# Fitting an antibody to a charged and greasy face of a cold-shock domain

This site mixes exposed hydrophobic side chains with lysines, arginines, acids and open backbone groups. A binder has to cover the greasy parts without stranding the polar ones. The target is a CSD domain-containing protein from unclassified Acidobacteriota, and the binder is an antibody Fv.

Target: MTGIVKKIDAQGFGIIDGADGSKVPFIRSDVMNRHILEPGQKVIFSVRRVKDQAFAENVVVMREQHNW

Starting design: VH: EVQLVESGAEVKKPGASVKVSCKASGYIDTDAVVHWVRQAPGQRLEWMGWIIDFSGATKYSQKFQDRVTITRDTSASTAYMELSSLRSEDTAIYYCARNDFGPYSPSGGGGGDFKLYWGQGTLVTVSS VL: QSALTQPASVSGSPGQSITISCTGTSSDIGGNNFVSWFQQHPGKAPKLMLYDVSKRPSGVSSRFSGSKSGNTASLTISGLQAEDEADYYCSSMDSSGNFVFGGGTKLTVL

All structures here are computed, as is every verdict on whether a mutation strengthens, weakens or preserves binding; nothing is measured. Numbering runs sequentially along each chain.

At the start, heavy-chain V33, H35, W50 and F101 surround target F13, while heavy-chain D29 and D31 pair with target lysines. Heavy-chain CDR3 reaches target I8 and E38, and the light chain covers target A10 to G12, R28 and S29.

## Round 1: heavy-chain D31P and V33L

This pair is predicted to be strongly affinity-reducing, and yields no reliable complex. Heavy-chain D31 normally forms salt bridges with target K6, K7 and K23, which proline cannot do. Leucine also adds bulk where valine meets target F13. Either could be responsible.

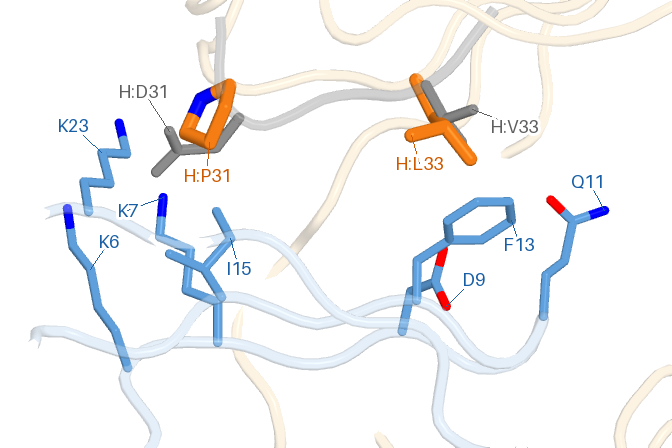
Heavy-chain D31P and V33L laid onto the earlier pose near target K7, F13 and K23, with old side chains gray, new ones orange and target residues blue. In every panel, a dashed line is a polar contact in that particular model; the text counts only contacts that most of the models share.

## Round 2: heavy-chain I52T, G102L and S107R; light-chain S95P

The predicted outcome is a large loss of affinity, with no dependable binding geometry. Threonine offers target P25 less hydrophobic surface than isoleucine. The other mutations alter residues whose backbones hydrogen-bond to target I8, E38 and S29, so the cause cannot be singled out.

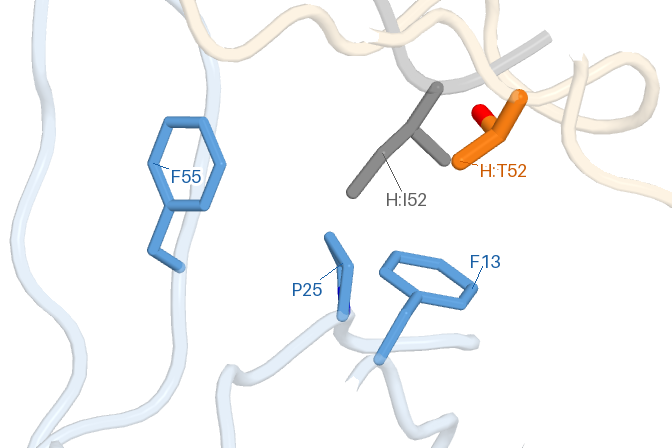
Heavy-chain I52T beside target F13, P25 and F55.

## Round 3: heavy-chain F101I and G108S

With these mutations, the target is expected to be held more tightly. Heavy-chain I101 keeps phenylalanine's contacts with target K7, F13 and I15, and trades D9 for I8 and G14. The compact, branched side chain may sit closer against these strands. Heavy-chain S108 finds no lasting partner, though its contribution is untested. Both enter the running best.

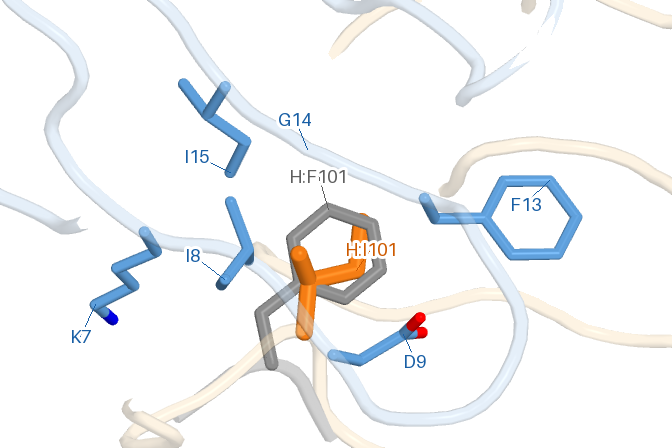
Heavy-chain F101I among target K7 to D9 and F13 to I15.

## Round 4: heavy-chain V33F and I101L

The computed effect, judged against the running best, is a steep reduction in binding. The model cannot place the antibody with confidence. Both original residues touch target F13, so a larger ring and a differently branched neighbor may crowd that spot.

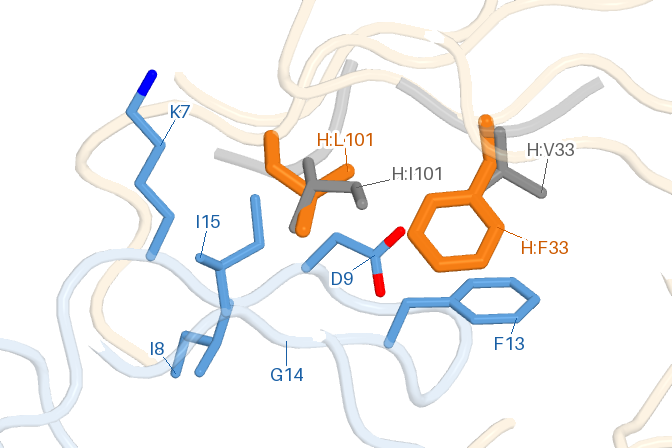
Heavy-chain I101L and V33F near target I8, F13 and I15.

## Round 5: heavy-chain V33Y, W50Y, G56Q and P103L

This set is modelled as strongly affinity-reducing, again without a trustworthy complex. Heavy-chain V33 grows, while W50, which spans target F13, I27 and F55, shrinks. The exchange might disrupt that hydrophobic fit, but the other mutations, near target Q53 and I8, blur the reading.

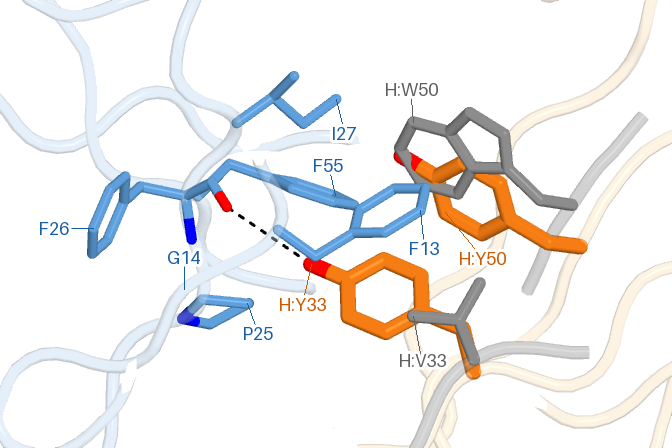
Heavy-chain W50Y and V33Y near target F13, I27 and F55.

## Round 6: heavy-chain W50S and S107Q; light-chain S95D and F99R

The prediction is a large loss of affinity, and the binding geometry is uncertain. Heavy-chain W50 and light-chain F99 both lie against target F13. Replacing them with a small hydroxyl and a charge plausibly strips its cover. The serine mutations, beside target E38 and S29, may also contribute.

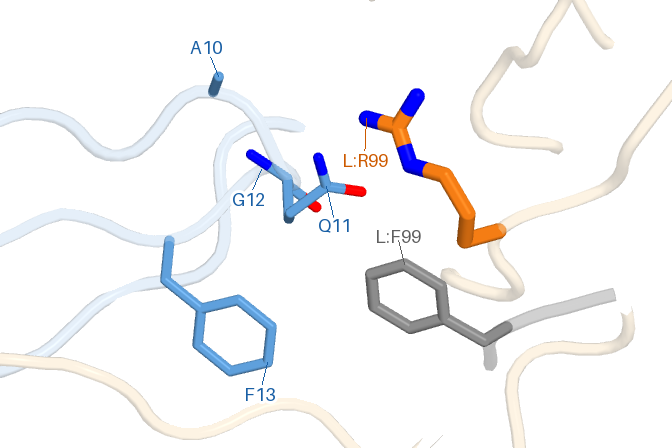
Light-chain F99R beside target A10 to F13.

## Round 7: heavy-chain P106G; light-chain S26E

Should these be adopted, the model has the target held more weakly. Heavy-chain P106 nestles against target I8, I36 and E38. Glycine loses those contacts, and the backbone hydrogen bond from heavy-chain S107 to target E38 disappears. Proline probably both fills space and steadies the loop. Neither residue at light-chain 26 makes steady contact.

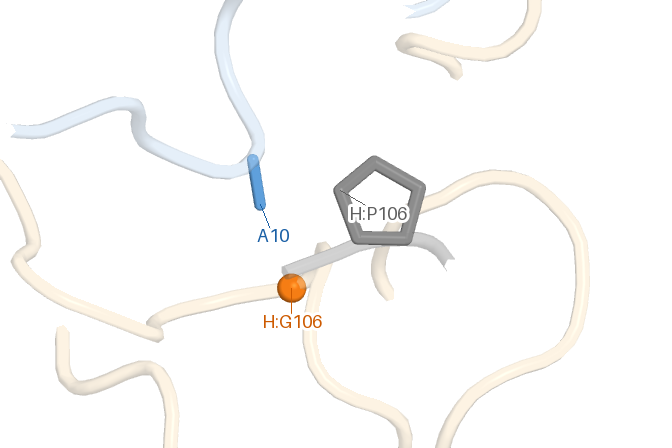
Heavy-chain P106G, with the old binder laid onto the new pose and target A10 drawn.

## Round 8: heavy-chain S55A, A57I, P103E and S105Y

The computed effect on binding is an improvement. Heavy-chain I57 reaches target Q53 as well as F55, and Y105 exchanges serine's hydrogen bond to target E38 for packing against E38 and P39. Heavy-chain A55 and E103 only graze the target, while Y104 gains a backbone hydrogen bond to target I8.

Broader coverage seems to outweigh the loss of heavy-chain W50's contact with target F55 and heavy-chain G56's hydrogen bond to target Q53. All four mutations carry forward and share the credit.

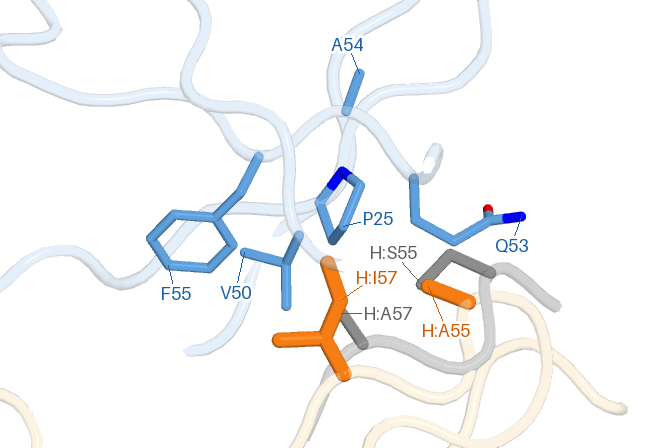
Heavy-chain A57I and S55A near target P25, Q53 and F55.

## Round 9: heavy-chain V33W, I57Y and I101N; light-chain G31Q

The combination is predicted to be strongly affinity-reducing. Both new aromatics touch more target residues, and light-chain Q31 brushes target R34. However, heavy-chain N101 abandons isoleucine's contacts for target D9 alone, and heavy-chain G102 loses its backbone bond to target I8. Extra contact elsewhere apparently cannot offset a disturbed center.

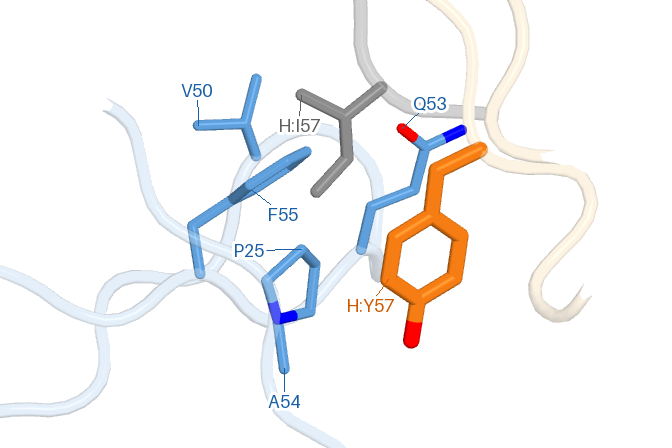
Heavy-chain I57Y beside target P25, V50 and Q53 to F55.

## Round 10: heavy-chain A55D, N99Q and G102F; light-chain S96P

The predicted outcome is a large loss of affinity. Heavy-chain Q99 keeps the hydrogen bond to target D9 and adds packing, but F102 lacks glycine's backbone bond to target I8. The antibody shifts, losing contacts with target I8, F13 and Q53. Heavy-chain D55 and light-chain P96 contribute little or no contact. As with leucine earlier, a side chain at heavy-chain 102 may distort the loop.

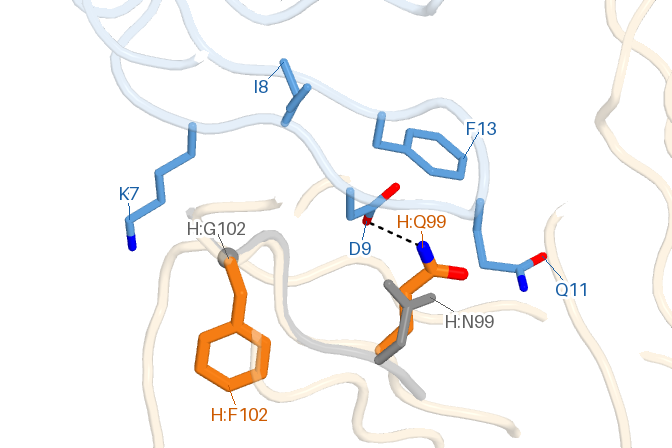
Heavy-chain G102F and N99Q near target I8, D9 and F13.

## Round 11: heavy-chain E103D; light-chain F34Y

With this pair, the target should be held about equally tightly, by prediction. Light-chain Y34 adds target A10 to its contacts with Q11, G12 and R28. The shorter heavy-chain D103 skims only target I8, while heavy-chain Y104 loses its bond to target I8 and heavy-chain Y105 leaves target E38. These changes may cancel, and the running best stands.

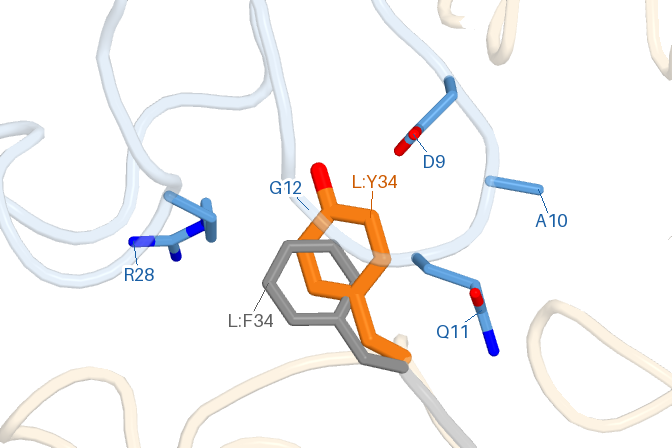
Light-chain F34Y near target A10 to G12 and R28.

## Round 12: heavy-chain F114H; light-chain S96G

The computed effect on binding is neutral, and neither is kept. Histidine covers target A10 and Q11 as phenylalanine does, suggesting that a more polar ring serves here. Light-chain G96 gains only a glancing contact with target S29.

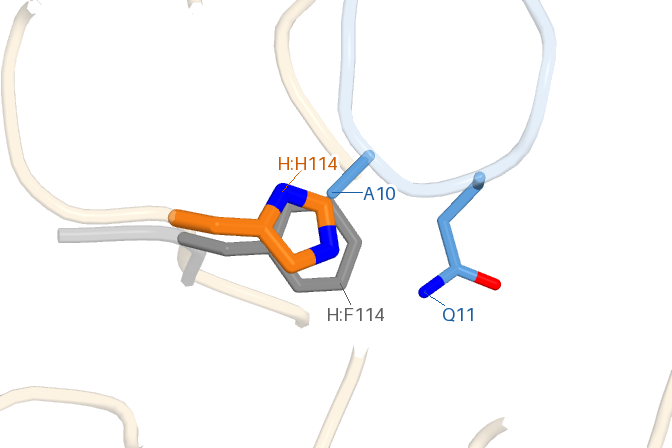
Heavy-chain F114H beside target A10 and Q11.

## Round 13: heavy-chain S108L; light-chain D52N

The pair is modelled as affinity-neutral and is set aside. Light-chain N52 newly meets target A10, while heavy-chain L108 gives up serine's faint contact with target E38. Some packing on target K7 and E38 fades elsewhere, perhaps offsetting the addition.

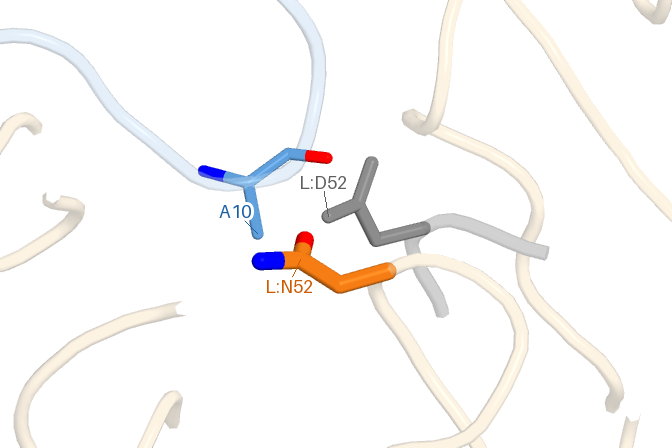
Light-chain D52N beside target A10.

## Round 14: light-chain N32Y and F34L

The predicted outcome is a gain of affinity. Light-chain Y32 lies against target R28 and S29, where asparagine makes no steady contact; aromatic rings often pair well with arginine. Light-chain L34 retains target Q11, G12 and R28, and light-chain S26 gains a backbone hydrogen bond to target R34. The smaller leucine may make room for tyrosine. Both join the running best.

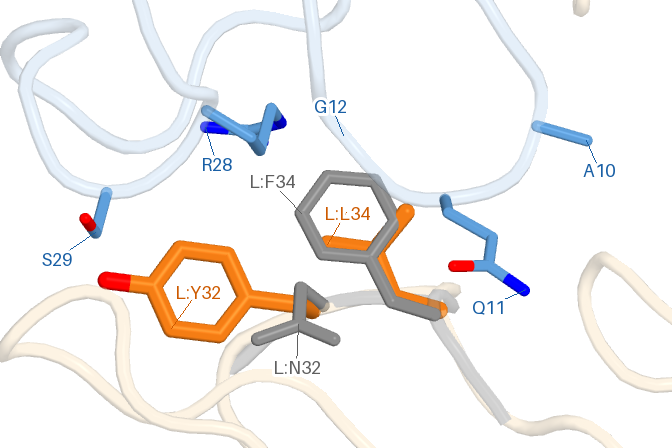
Light-chain F34L and N32Y near target Q11, G12, R28 and S29.

## Round 15: heavy-chain D100L and I101F

Should these be adopted, the target is expected to be held more weakly. Restoring phenylalanine again trades target I8 for D9, and heavy-chain Y104 loses its backbone bond to target I8. This fits a preference for isoleucine, although heavy-chain D100L, marginal to target D9 before and after, could also affect the loop.

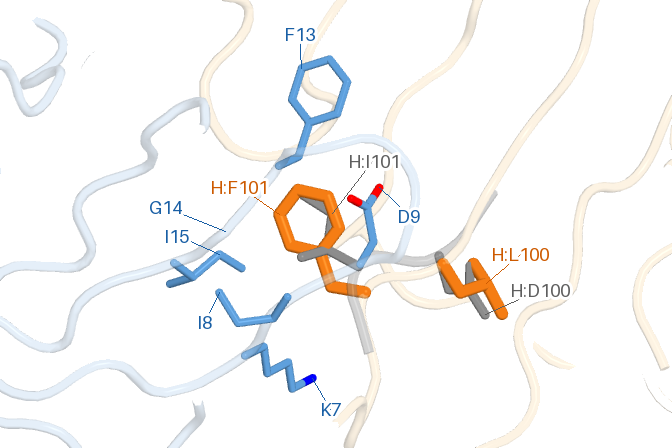
Heavy-chain I101F and D100L near target I8, D9 and F13.

## Round 16: heavy-chain S107R and F114Y

Against the running best, the computed effect is neutral, and neither carries forward. Heavy-chain R107 keeps the backbone bond to target E38 but replaces serine's side-chain bond with packing, forming no salt bridge. Heavy-chain Y114 adds a hydrogen bond to target Q11. Arginine's tolerance here suggests that round 2's loss arises from other mutations.

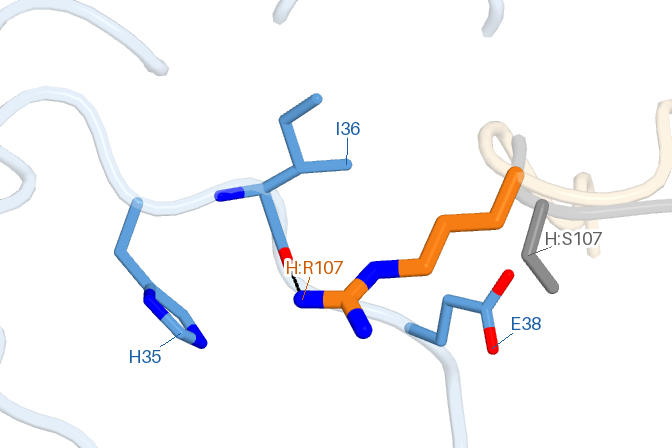
Heavy-chain S107R beside target H35, I36 and E38.

## Round 17: light-chain S26R, Y32P, D94E and S95R

This set is predicted to be affinity-neutral and is not retained. Proline gives up most of tyrosine's packing, backbone bonds to target R34 and S29 disappear, and light-chain E94 and R95 stay marginal to target S29. The contacts do not explain the tolerance, which cautions against crediting tyrosine alone for round 14.

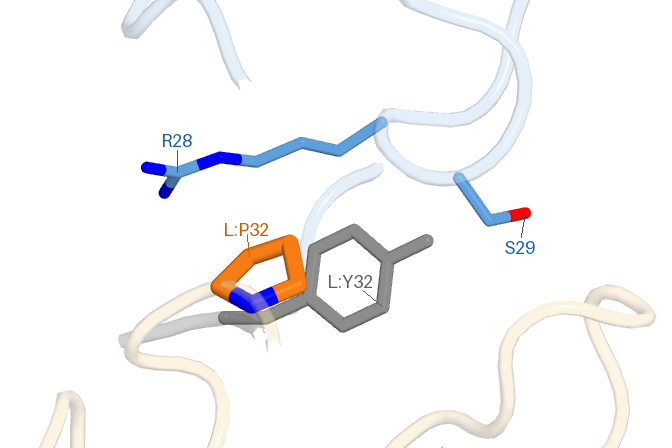
Light-chain Y32P near target R28 and S29.

## Round 18: light-chain G30L and G31P

The prediction is essentially no change in affinity, so the running best stands. Both glycines skim target R34. Light-chain P31 now rests against it, but L30 loses touch and S26 loses its backbone bond, apparently an even trade.

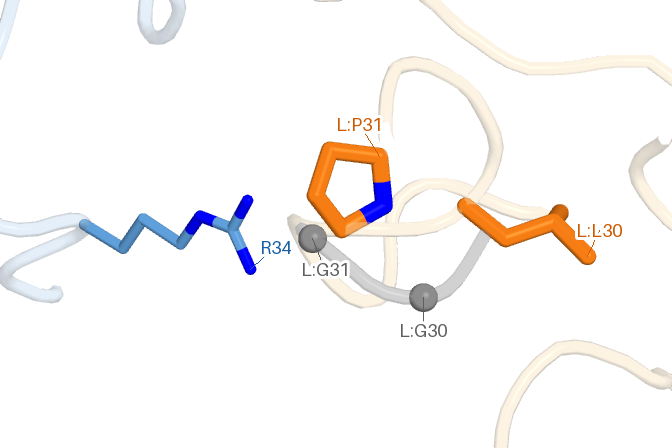
Light-chain G31P and G30L beside target R34.

## The resulting design and what the target wants

The best design is that of round 14, carrying heavy-chain S55A, A57I, F101I, P103E, S105Y and G108S with light-chain N32Y and F34L. Its interface is modelled confidently, and it is predicted to bind far better than the start.

Final design: VH: EVQLVESGAEVKKPGASVKVSCKASGYIDTDAVVHWVRQAPGQRLEWMGWIIDFAGITKYSQKFQDRVTITRDTSASTAYMELSSLRSEDTAIYYCARNDIGEYYPSSGGGGDFKLYWGQGTLVTVSS VL: QSALTQPASVSGSPGQSITISCTGTSSDIGGYNLVSWFQQHPGKAPKLMLYDVSKRPSGVSSRFSGSKSGNTASLTISGLQAEDEADYYCSSMDSSGNFVFGGGTKLTVL

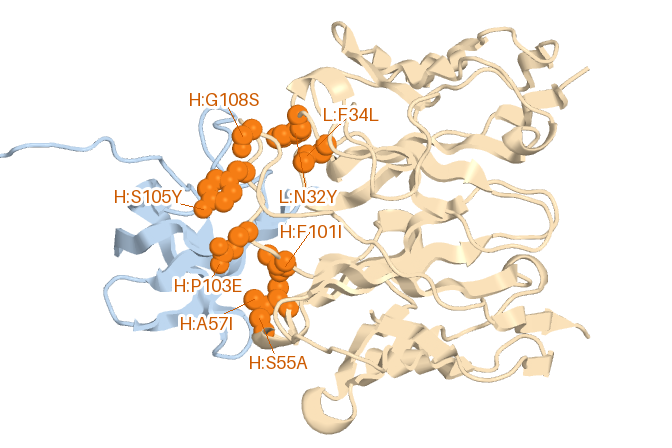
The final complex, with the target pale blue, the binder pale orange and side chains that differ from the start as orange spheres.

The predictions favor a close hydrophobic fit around target F13, built from heavy-chain V33, W50 and I101 and light-chain F99. They favor keeping acids at heavy-chain 29 and 31 opposite target K7 and K23, along with heavy-chain G102 and P106 in the loop that hydrogen-bonds to target I8 and E38.

Further out, gains accompany heavy-chain I57 against target Q53 and F55, heavy-chain Y105 over target E38 and P39, and the light-chain Y32 and L34 pair at target R28. Heavy-chain 114 accepts several rings, and light-chain CDR1 tolerates considerable change.

The predictions disfavor enlarging heavy-chain V33 or G102, shrinking W50, and replacing I101 or P106, though each is tested only alongside other mutations. Above all, they favor adding surface only where the packing on target F13 and the backbone pairing with target I8 survive.